Point mutations in a minibinder for a helix-turn-helix protein

The target is a helix-turn-helix domain-containing protein from Mycobacteriales, or possibly one domain of it.

Target sequence: MSAKTTTPHFMSLQDAAVRTGFSVFTFREKIASGELPAYRLSDKPGSAIRVKVADVDATMKPVIPAEIYADRQAGTR

Starting binder sequence: SIYLRKAKKIVKEAINALKGVDKQMATIFKLIYDDLEDYKDEEKMLNEVEEALEKAIDYFKARSGKKSNRKAAKLLEKLLKKIKKVIKAYKNQ

Structure prediction before any mutation:
């Protein structure tokens, strides 16, 4: 059986803002700080900038620890 | 387009004003510069530049204890006036 591969999904910073509800400026801050990797098609000036969808989603952190949410969902309300 | 060219010039001036003052903020404006041609909507492109300048001005004003930050804020305020004139001209065409 052949191994399955997952193709990376990339998006613009504008699309990242739409997806998450945060500003494009917020994502530029994360790129500048090194928190969010950014990619371009070529080394030429003005080449479009893209980010991986998985990396964008990973910047979304719960306000309280995720295990607290999981415990509440697993228990009776 | 003439508006794209004007926006690039303003953003380049912002980059130059921030070199040696704040590396991360200069990098943010370099990223803006690289993205300007990616916008399909010129009004969105111009508004993004205006918003970035406003946020950068607020950033440096909050850190106004340093003389270089106060100078950066004043230079960026001049650029904000320039982009506002560009936006007004765009809307009146």
């Amino acid at each position: 059986m052949s191994a399955k591969t997952t193709t990376p999904h990339f998006m613009s910073l504008q699309d990242a803002a739409v997806r998450t509800g945060f500003s494009v400026f917020t994502f530029r801050e994360k790129i500048a700080s090194g928190e969010l990797p950014a990619y371009r098609l070529s080394d030429k000036p003005g080449s479009a900038i893209r980010v991986k969808v998985a990396d964008v989603d990973a910047t979304m952190k719960p306000v309280i620890p995720a295990e607290i949410y999981a415990d509440r969902q697993a228990g009776t309300r | 387009s003439i508006y794209l060219r004007k926006a690039k010039k303003i953003v380049k001036e912002a980059i130059n004003a921030l070199k040696g003052v704040d590396k991360q903020m200069a990098t943010i404006f370099k990223l803006i510069y690289d993205d300007l041609e990616d916008y399909k909507d010129e009004e969105k492109m111009l508004n993004e530049v205006e918003e970035a300048l406003e946020k950068a001005i607020d950033y440096f004003k909050a850190r106004s204890g340093k003389k270089s930050n106060r100078k950066a804020a004043k230079l960026l305020e001049k650029l904000l006036k320039k982009i506002k004139k560009v936006i007004k001209a765009y809307k009146n065409q």

Every structure and every effect on binding below is computed rather than measured, and is at best a reasonable guess.

Problem: The baseline is the best design so far, which for now is the starting binder. What does Ile28Leu, in its second helix, do?

Solution: The predicted effect is negative. Binder Ile28 lies against target Phe25, Arg28 and Glu29, whereas the leucine mutant cannot be placed reliably on the target. The two side chains have the same size and similar hydrophobicity, so shape probably matters here.

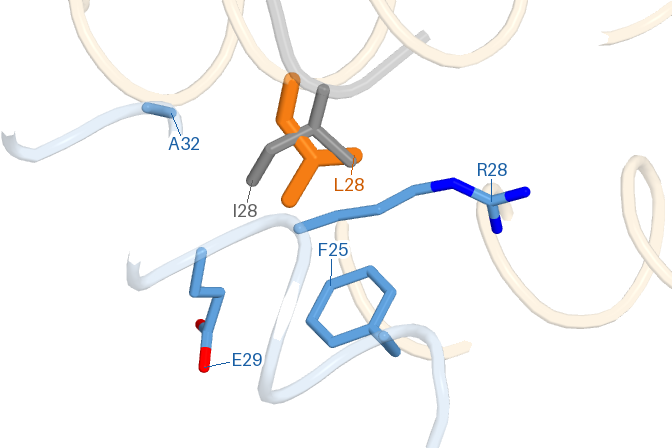
Ile28Leu near target Phe25, Arg28, Glu29 and Ala32, with the old side chain gray, the new one orange and target residues blue. In every panel, a dashed line is a polar contact in that particular model; the text counts only contacts that most of the models share.

Problem: What follows when Glu48Leu makes an acidic position in the binder's third helix hydrophobic?

Solution: The mutant is far inferior by the score. Binder Glu48 touches target Val24 and forms a salt bridge with target Arg28. Leucine could in principle still meet the valine, but it cannot pair with a positive charge, which may be why no dependable binding arrangement emerges.

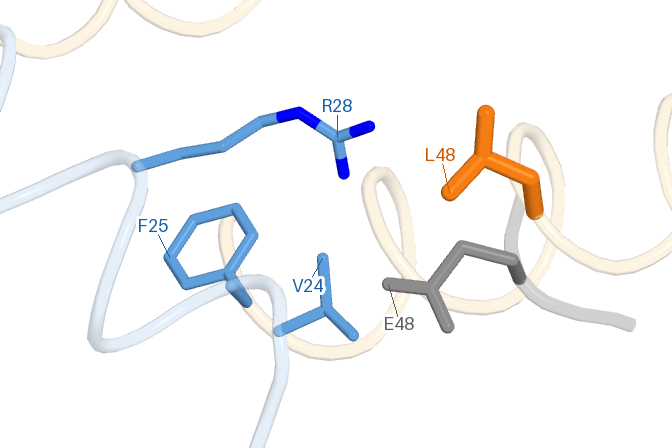
Glu48Leu with target Val24, Phe25 and Arg28.

Problem: How does the binder fare with Ala52Ile, one turn further along the third helix?

Solution: The predicted effect is strongly negative. Binder Ala52 rests against the ring of target Phe25, and with isoleucine the geometry of the complex becomes uncertain. Where a methyl group already reaches the target, a larger, branched side chain may have no room.

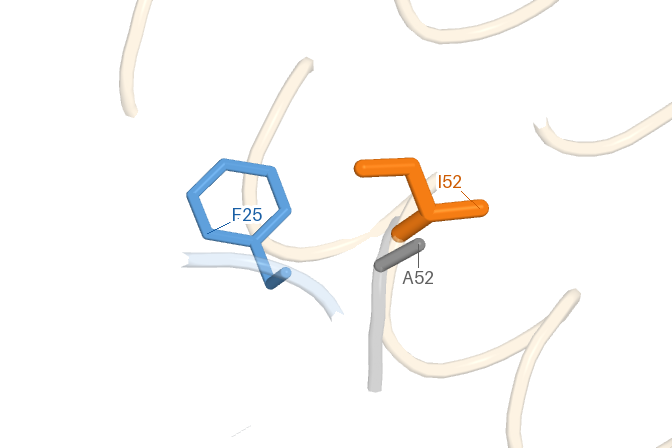
Ala52Ile beside target Phe25.

Problem: Tyr39Ser removes an aromatic ring from the loop after the binder's second helix. What is the result?

Solution: By the score, it is a tie, and the baseline stays. Binder Tyr39 leans on target Gln14, while serine makes no lasting contact. Binder Leu31 also leaves target Ile49, and binder Asp38 loses its salt bridge to target Arg50. New contacts may compensate, as binder Gln24, Glu37 and Lys44 meet target Ala32, Gly46 and Gln14, respectively.

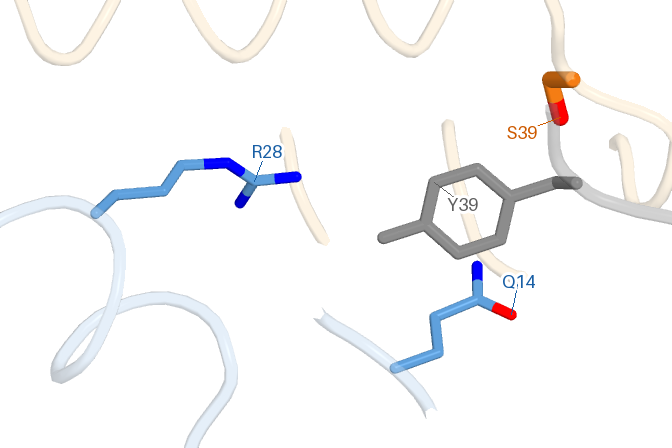
Tyr39Ser with target Gln14 and Arg28.

Problem: What happens if Ile28Trp puts a large aromatic side chain in the binder's second helix?

Solution: This mutant is greatly inferior by the score. The fit of binder Ile28 against target Phe25, Arg28 and Glu29 gives way to a complex too uncertain to interpret. An indole is probably too bulky for a site that seems sensitive even to leucine's shape.

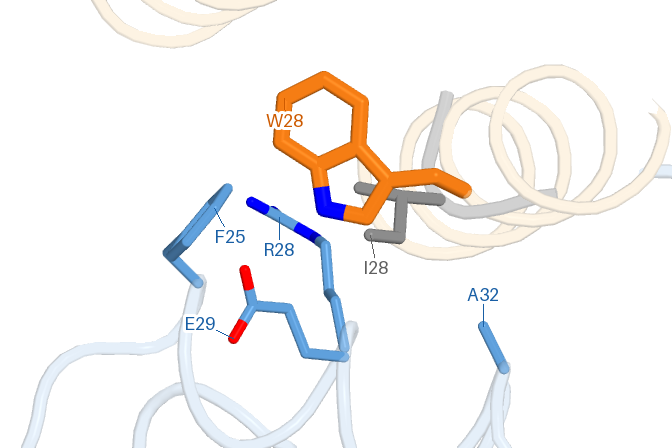
Ile28Trp among target Phe25, Arg28, Glu29 and Ala32.

Problem: Gln24Thr shortens a polar side chain early in the binder's second helix. Which way does the prediction move?

Solution: The predicted effect is about neutral, so glutamine stays. Binder Gln24 only grazes target Ala32 and Ser33, and threonine just brushes that alanine, suggesting a peripheral position. Elsewhere, target Arg28 loses its salt bridge with binder Glu48 and gains a hydrogen bond with binder Tyr39.

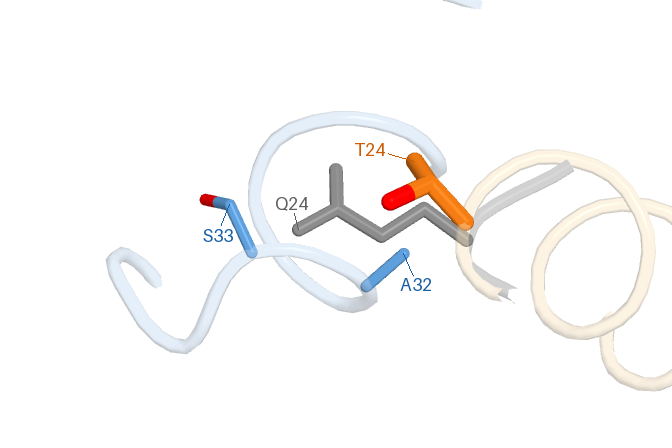
Gln24Thr near target Ala32 and Ser33.

Problem: What should we expect from Ile32Trp, in the middle of the binder's second helix?

Solution: A large negative effect is predicted. Binder Ile32 sits against target Arg28, whose long side chain offers nonpolar surface as well as charge. The tryptophan mutant finds no convincing placement, perhaps because its rings crowd that arginine.

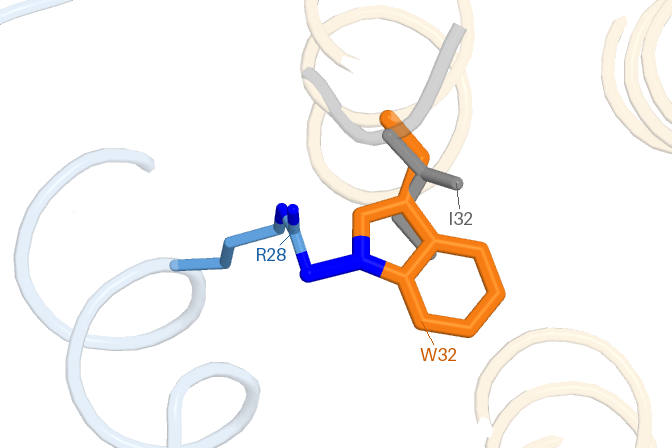
Ile32Trp beside target Arg28.

Problem: Asp35Ile exchanges a carboxylate for a hydrocarbon in the binder's second helix. How does it compare?

Solution: It is far inferior to the baseline by the score. Binder Asp35 forms a salt bridge with target Arg28, and with isoleucine the binding mode is unresolved. Together with Glu48Leu, this suggests that the arginine favors acidic partners on both helices.

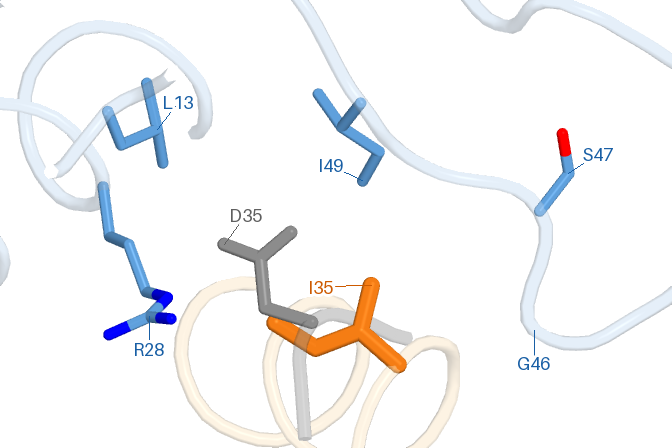
Asp35Ile with target Leu13, Arg28, Gly46, Ser47 and Ile49.

Problem: Threonine branches at the beta carbon as isoleucine does, but is smaller and polar. What does Ile28Thr do to the binder?

Solution: The mutant is inferior by the score. Threonine keeps isoleucine's contacts with target Phe25 and Arg28 but no longer reaches target Glu29. Binder Leu31 and Asp34 also part from target Ile49, although binder Tyr39 gains a hydrogen bond to target Arg28. The position seems to need isoleucine's nonpolar volume as well as its branching.

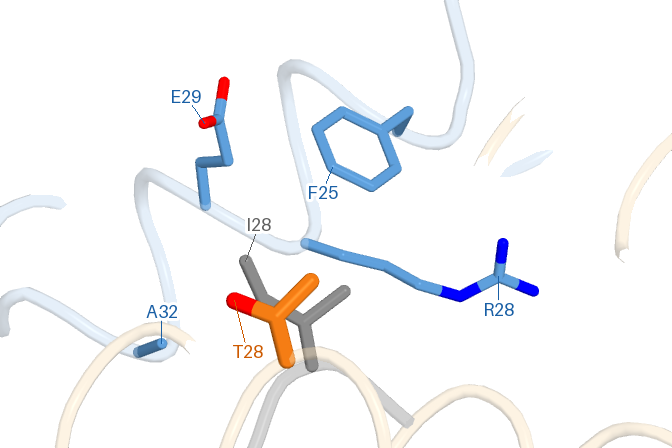
Ile28Thr with target Phe25, Arg28, Glu29 and Ala32.

Problem: What comes of adding a hydroxyl to the binder's third helix with Ala52Ser?

Solution: The predicted effect is positive, and this mutant becomes the baseline. Serine lies against target Phe25 just as alanine does, and no new hydrogen bond to the target appears. It is apparently small enough to fit, but the contacts do not explain the gain.

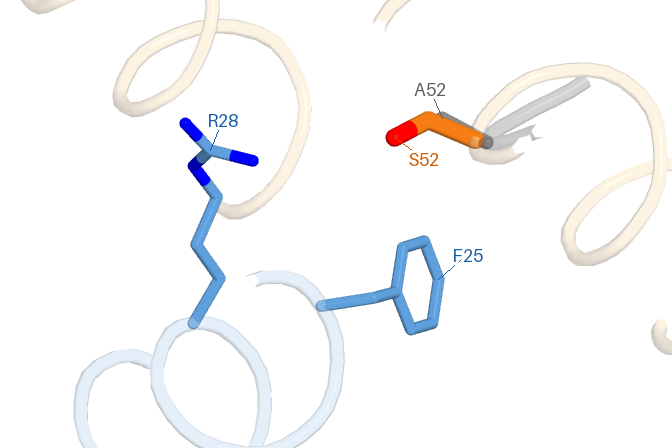
Ala52Ser near target Phe25 and Arg28.

Problem: With Ser52 in place, how does the binder respond to Ile32Leu in its second helix?

Solution: The mutant is superior by the score, so the baseline now carries both Ser52 and Leu32. The old and new side chains each rest on target Arg28. Leucine may fit the arginine more comfortably, or its greater tendency to form helices may help; the unchanged contact cannot settle this.

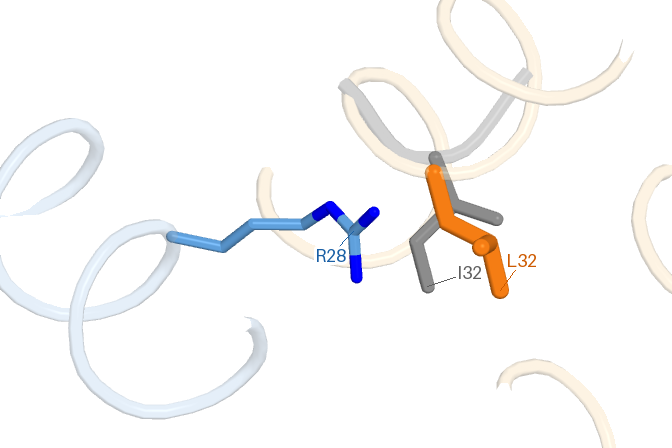
Ile32Leu beside target Arg28.

Problem: Thr27Ser takes a methyl group off the binder's second helix. What is the consequence?

Solution: Mutant and baseline are about level by the score, and threonine is retained. Binder Thr27 sits against target Ala32, which serine only skims. That contact seems to contribute little to predicted binding.

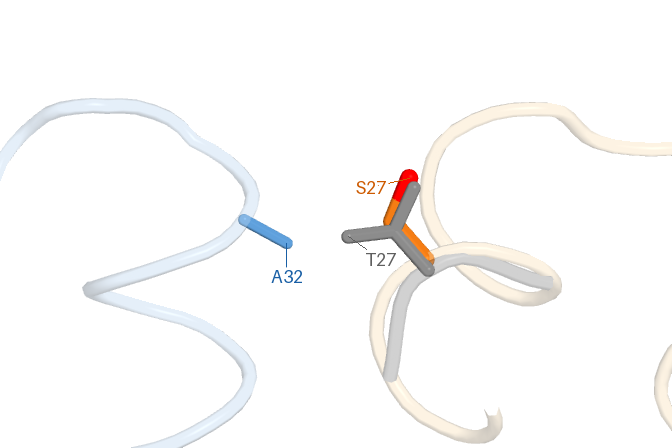
Thr27Ser beside target Ala32.

Problem: How does Met25Trp, near the start of the binder's second helix, turn out?

Solution: Its predicted effect is negative. Tryptophan touches target Phe25 as methionine does, and binder Tyr39 gains a hydrogen bond to target Arg28. However, binder Glu48 leaves target Val24, binder Ser52 leaves target Phe25, and binder Lys55 loses its hydrogen bond to target Ser23. The rigid indole may keep its own contact while pushing the third helix away.

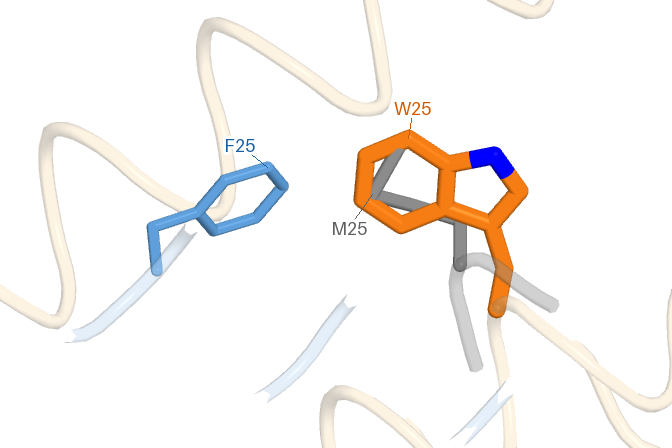
Met25Trp beside target Phe25.

Problem: Ser52Tyr keeps a hydroxyl in the binder's third helix but mounts it on a ring. Where does this mutant rank?

Solution: By the score, it is far inferior. Binder Ser52 fits against target Phe25, while the tyrosine mutant yields no trustworthy complex. Aromatic rings can stack when they have space, and this position probably offers too little.

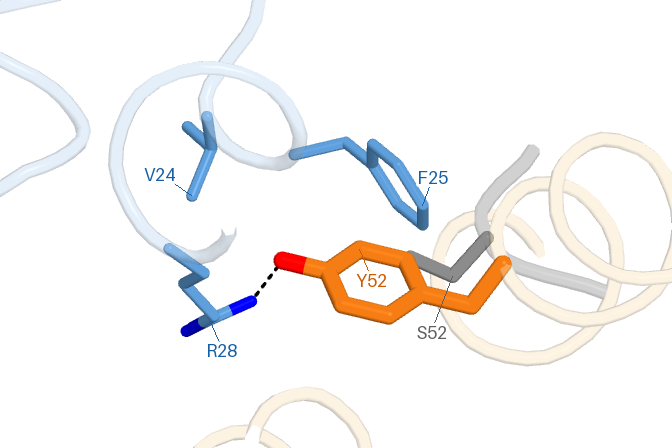
Ser52Tyr with target Val24, Phe25 and Arg28.

Problem: What about Ser52Val, which puts a compact hydrophobic side chain at the same binder position?

Solution: The effect on predicted binding is negative. Valine preserves serine's contact with target Phe25, but binder Met25 loses touch with that ring. Binder Glu48 also separates from target Val24, and the hydrogen bond from binder Lys55 to target Ser23 disappears, while binder Tyr33 newly meets target Gly46. Even modest extra bulk appears to shift the neighboring contacts.

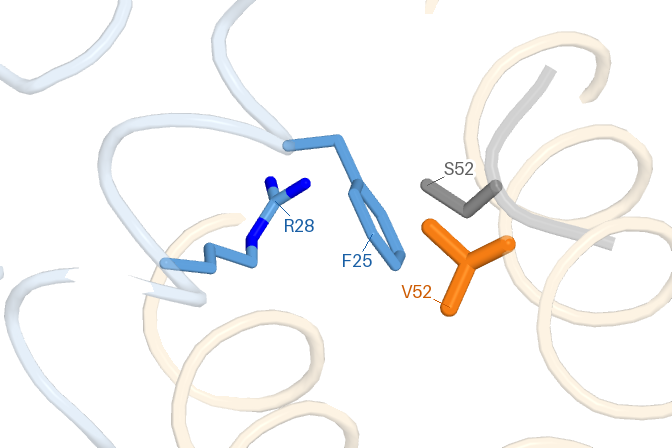
Ser52Val near target Phe25 and Arg28.

Problem: Glu48Asp shortens an acidic side chain in the binder's third helix by one methylene. What does that do?

Solution: This mutant is superior by the score, and Asp48 joins Leu32 and Ser52 in the baseline. Aspartate keeps the salt bridge to target Arg28 and gives up glutamate's contact with target Val24. Read alongside Glu48Leu, this suggests that charge matters more here than nonpolar contact. The shorter chain may form the bridge at a smaller cost in flexibility.

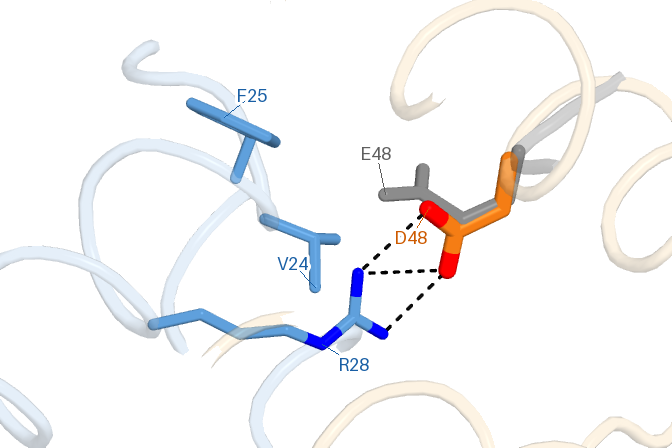
Glu48Asp with target Val24, Phe25 and Arg28.

Problem: On this baseline, what is the effect of Ser52Phe in the binder's third helix?

Solution: It is predicted to be strongly negative. Serine rests against target Phe25, but with phenylalanine the binder has no well-defined position on the target. Since tyrosine behaves similarly, the likely trouble is the size of the ring, with or without a hydroxyl.

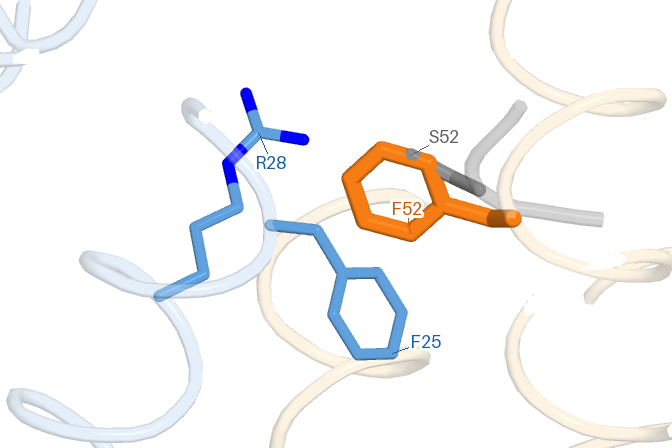
Ser52Phe near target Phe25 and Arg28.

Problem: Leu31Met puts an unbranched, flexible side chain in the binder's second helix. How does it fare?

Solution: The score is essentially unchanged, and leucine remains. Binder Leu31 nestles against target Arg28, Ile31 and Ile49; methionine keeps these partners and also reaches target Ala32. This largely nonpolar patch seems to accept either side chain, and an added contact need not improve predicted binding.

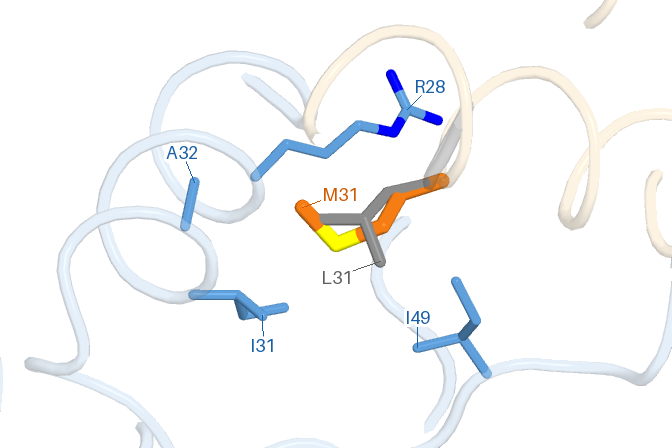
Leu31Met among target Arg28, Ile31, Ala32 and Ile49.

Problem: What happens when Leu32Lys brings a charge into the binder's second helix?

Solution: The mutant is far inferior by the score. Binder Leu32 lies along target Arg28, whereas the lysine mutant cannot be positioned with any certainty. Lysine would replace a compact hydrophobic side chain with a positive charge next to another, so repulsion and poorer packing are both plausible causes.

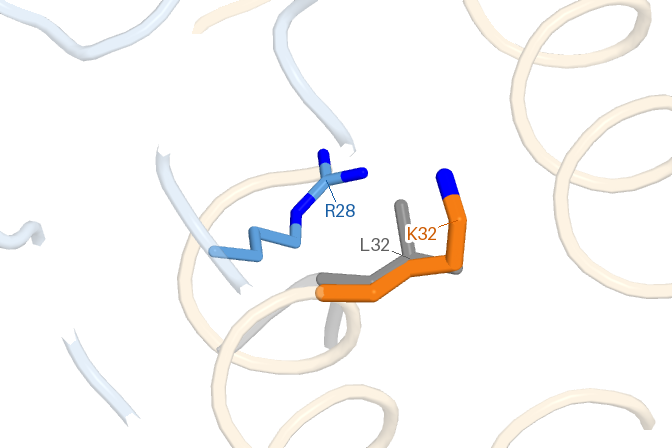
Leu32Lys beside target Arg28.

The best design overall carries Ile32Leu, Glu48Asp and Ala52Ser. It is far superior to the starting binder by the score, and its interface is predicted with confidence.

Final binder sequence: SIYLRKAKKIVKEAINALKGVDKQMATIFKLLYDDLEDYKDEEKMLNDVEESLEKAIDYFKARSGKKSNRKAAKLLEKLLKKIKKVIKAYKNQ

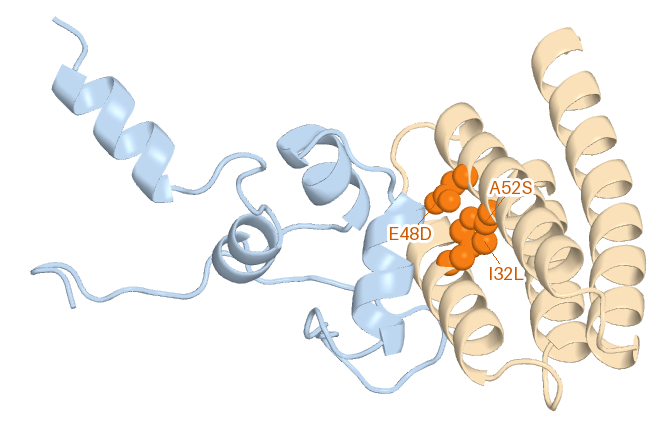
The whole final complex, with the target pale blue, the binder pale orange, and the side chains from Ile32Leu, Glu48Asp and Ala52Ser as orange spheres.

What does this target want from a binder? The predictions favor an interface organized around target Arg28 and Phe25. At the arginine, they favor acids at binder positions 35 and 48, with aspartate ahead of glutamate at 48. They also favor medium-sized hydrophobic side chains alongside it: isoleucine at binder position 28, leucine or methionine at 31, and leucine at 32.

Around target Phe25, the predictions favor a very small residue at binder position 52, with serine the best of those tried, and methionine over tryptophan at 25. Binder Lys55 also lies against the ring and hydrogen bonds to target Ser23. Further along the interface, binder Asp34 and Asp38 form salt bridges with target Arg40 and Arg50, respectively, and Asp34 hydrogen bonds to the backbone of target Gly46. No mutant tests this lysine or these two aspartates directly. Binder positions 24, 27 and 39 each tolerate the small polar replacement tried.

The predictions disfavor hydrophobic replacements for the binder's acids at 35 and 48, a positive charge at 32, tryptophan at 25, 28 or 32, and side chains of valine's size or larger at 52. At binder position 28, they disfavor even such close relatives of isoleucine as leucine and threonine.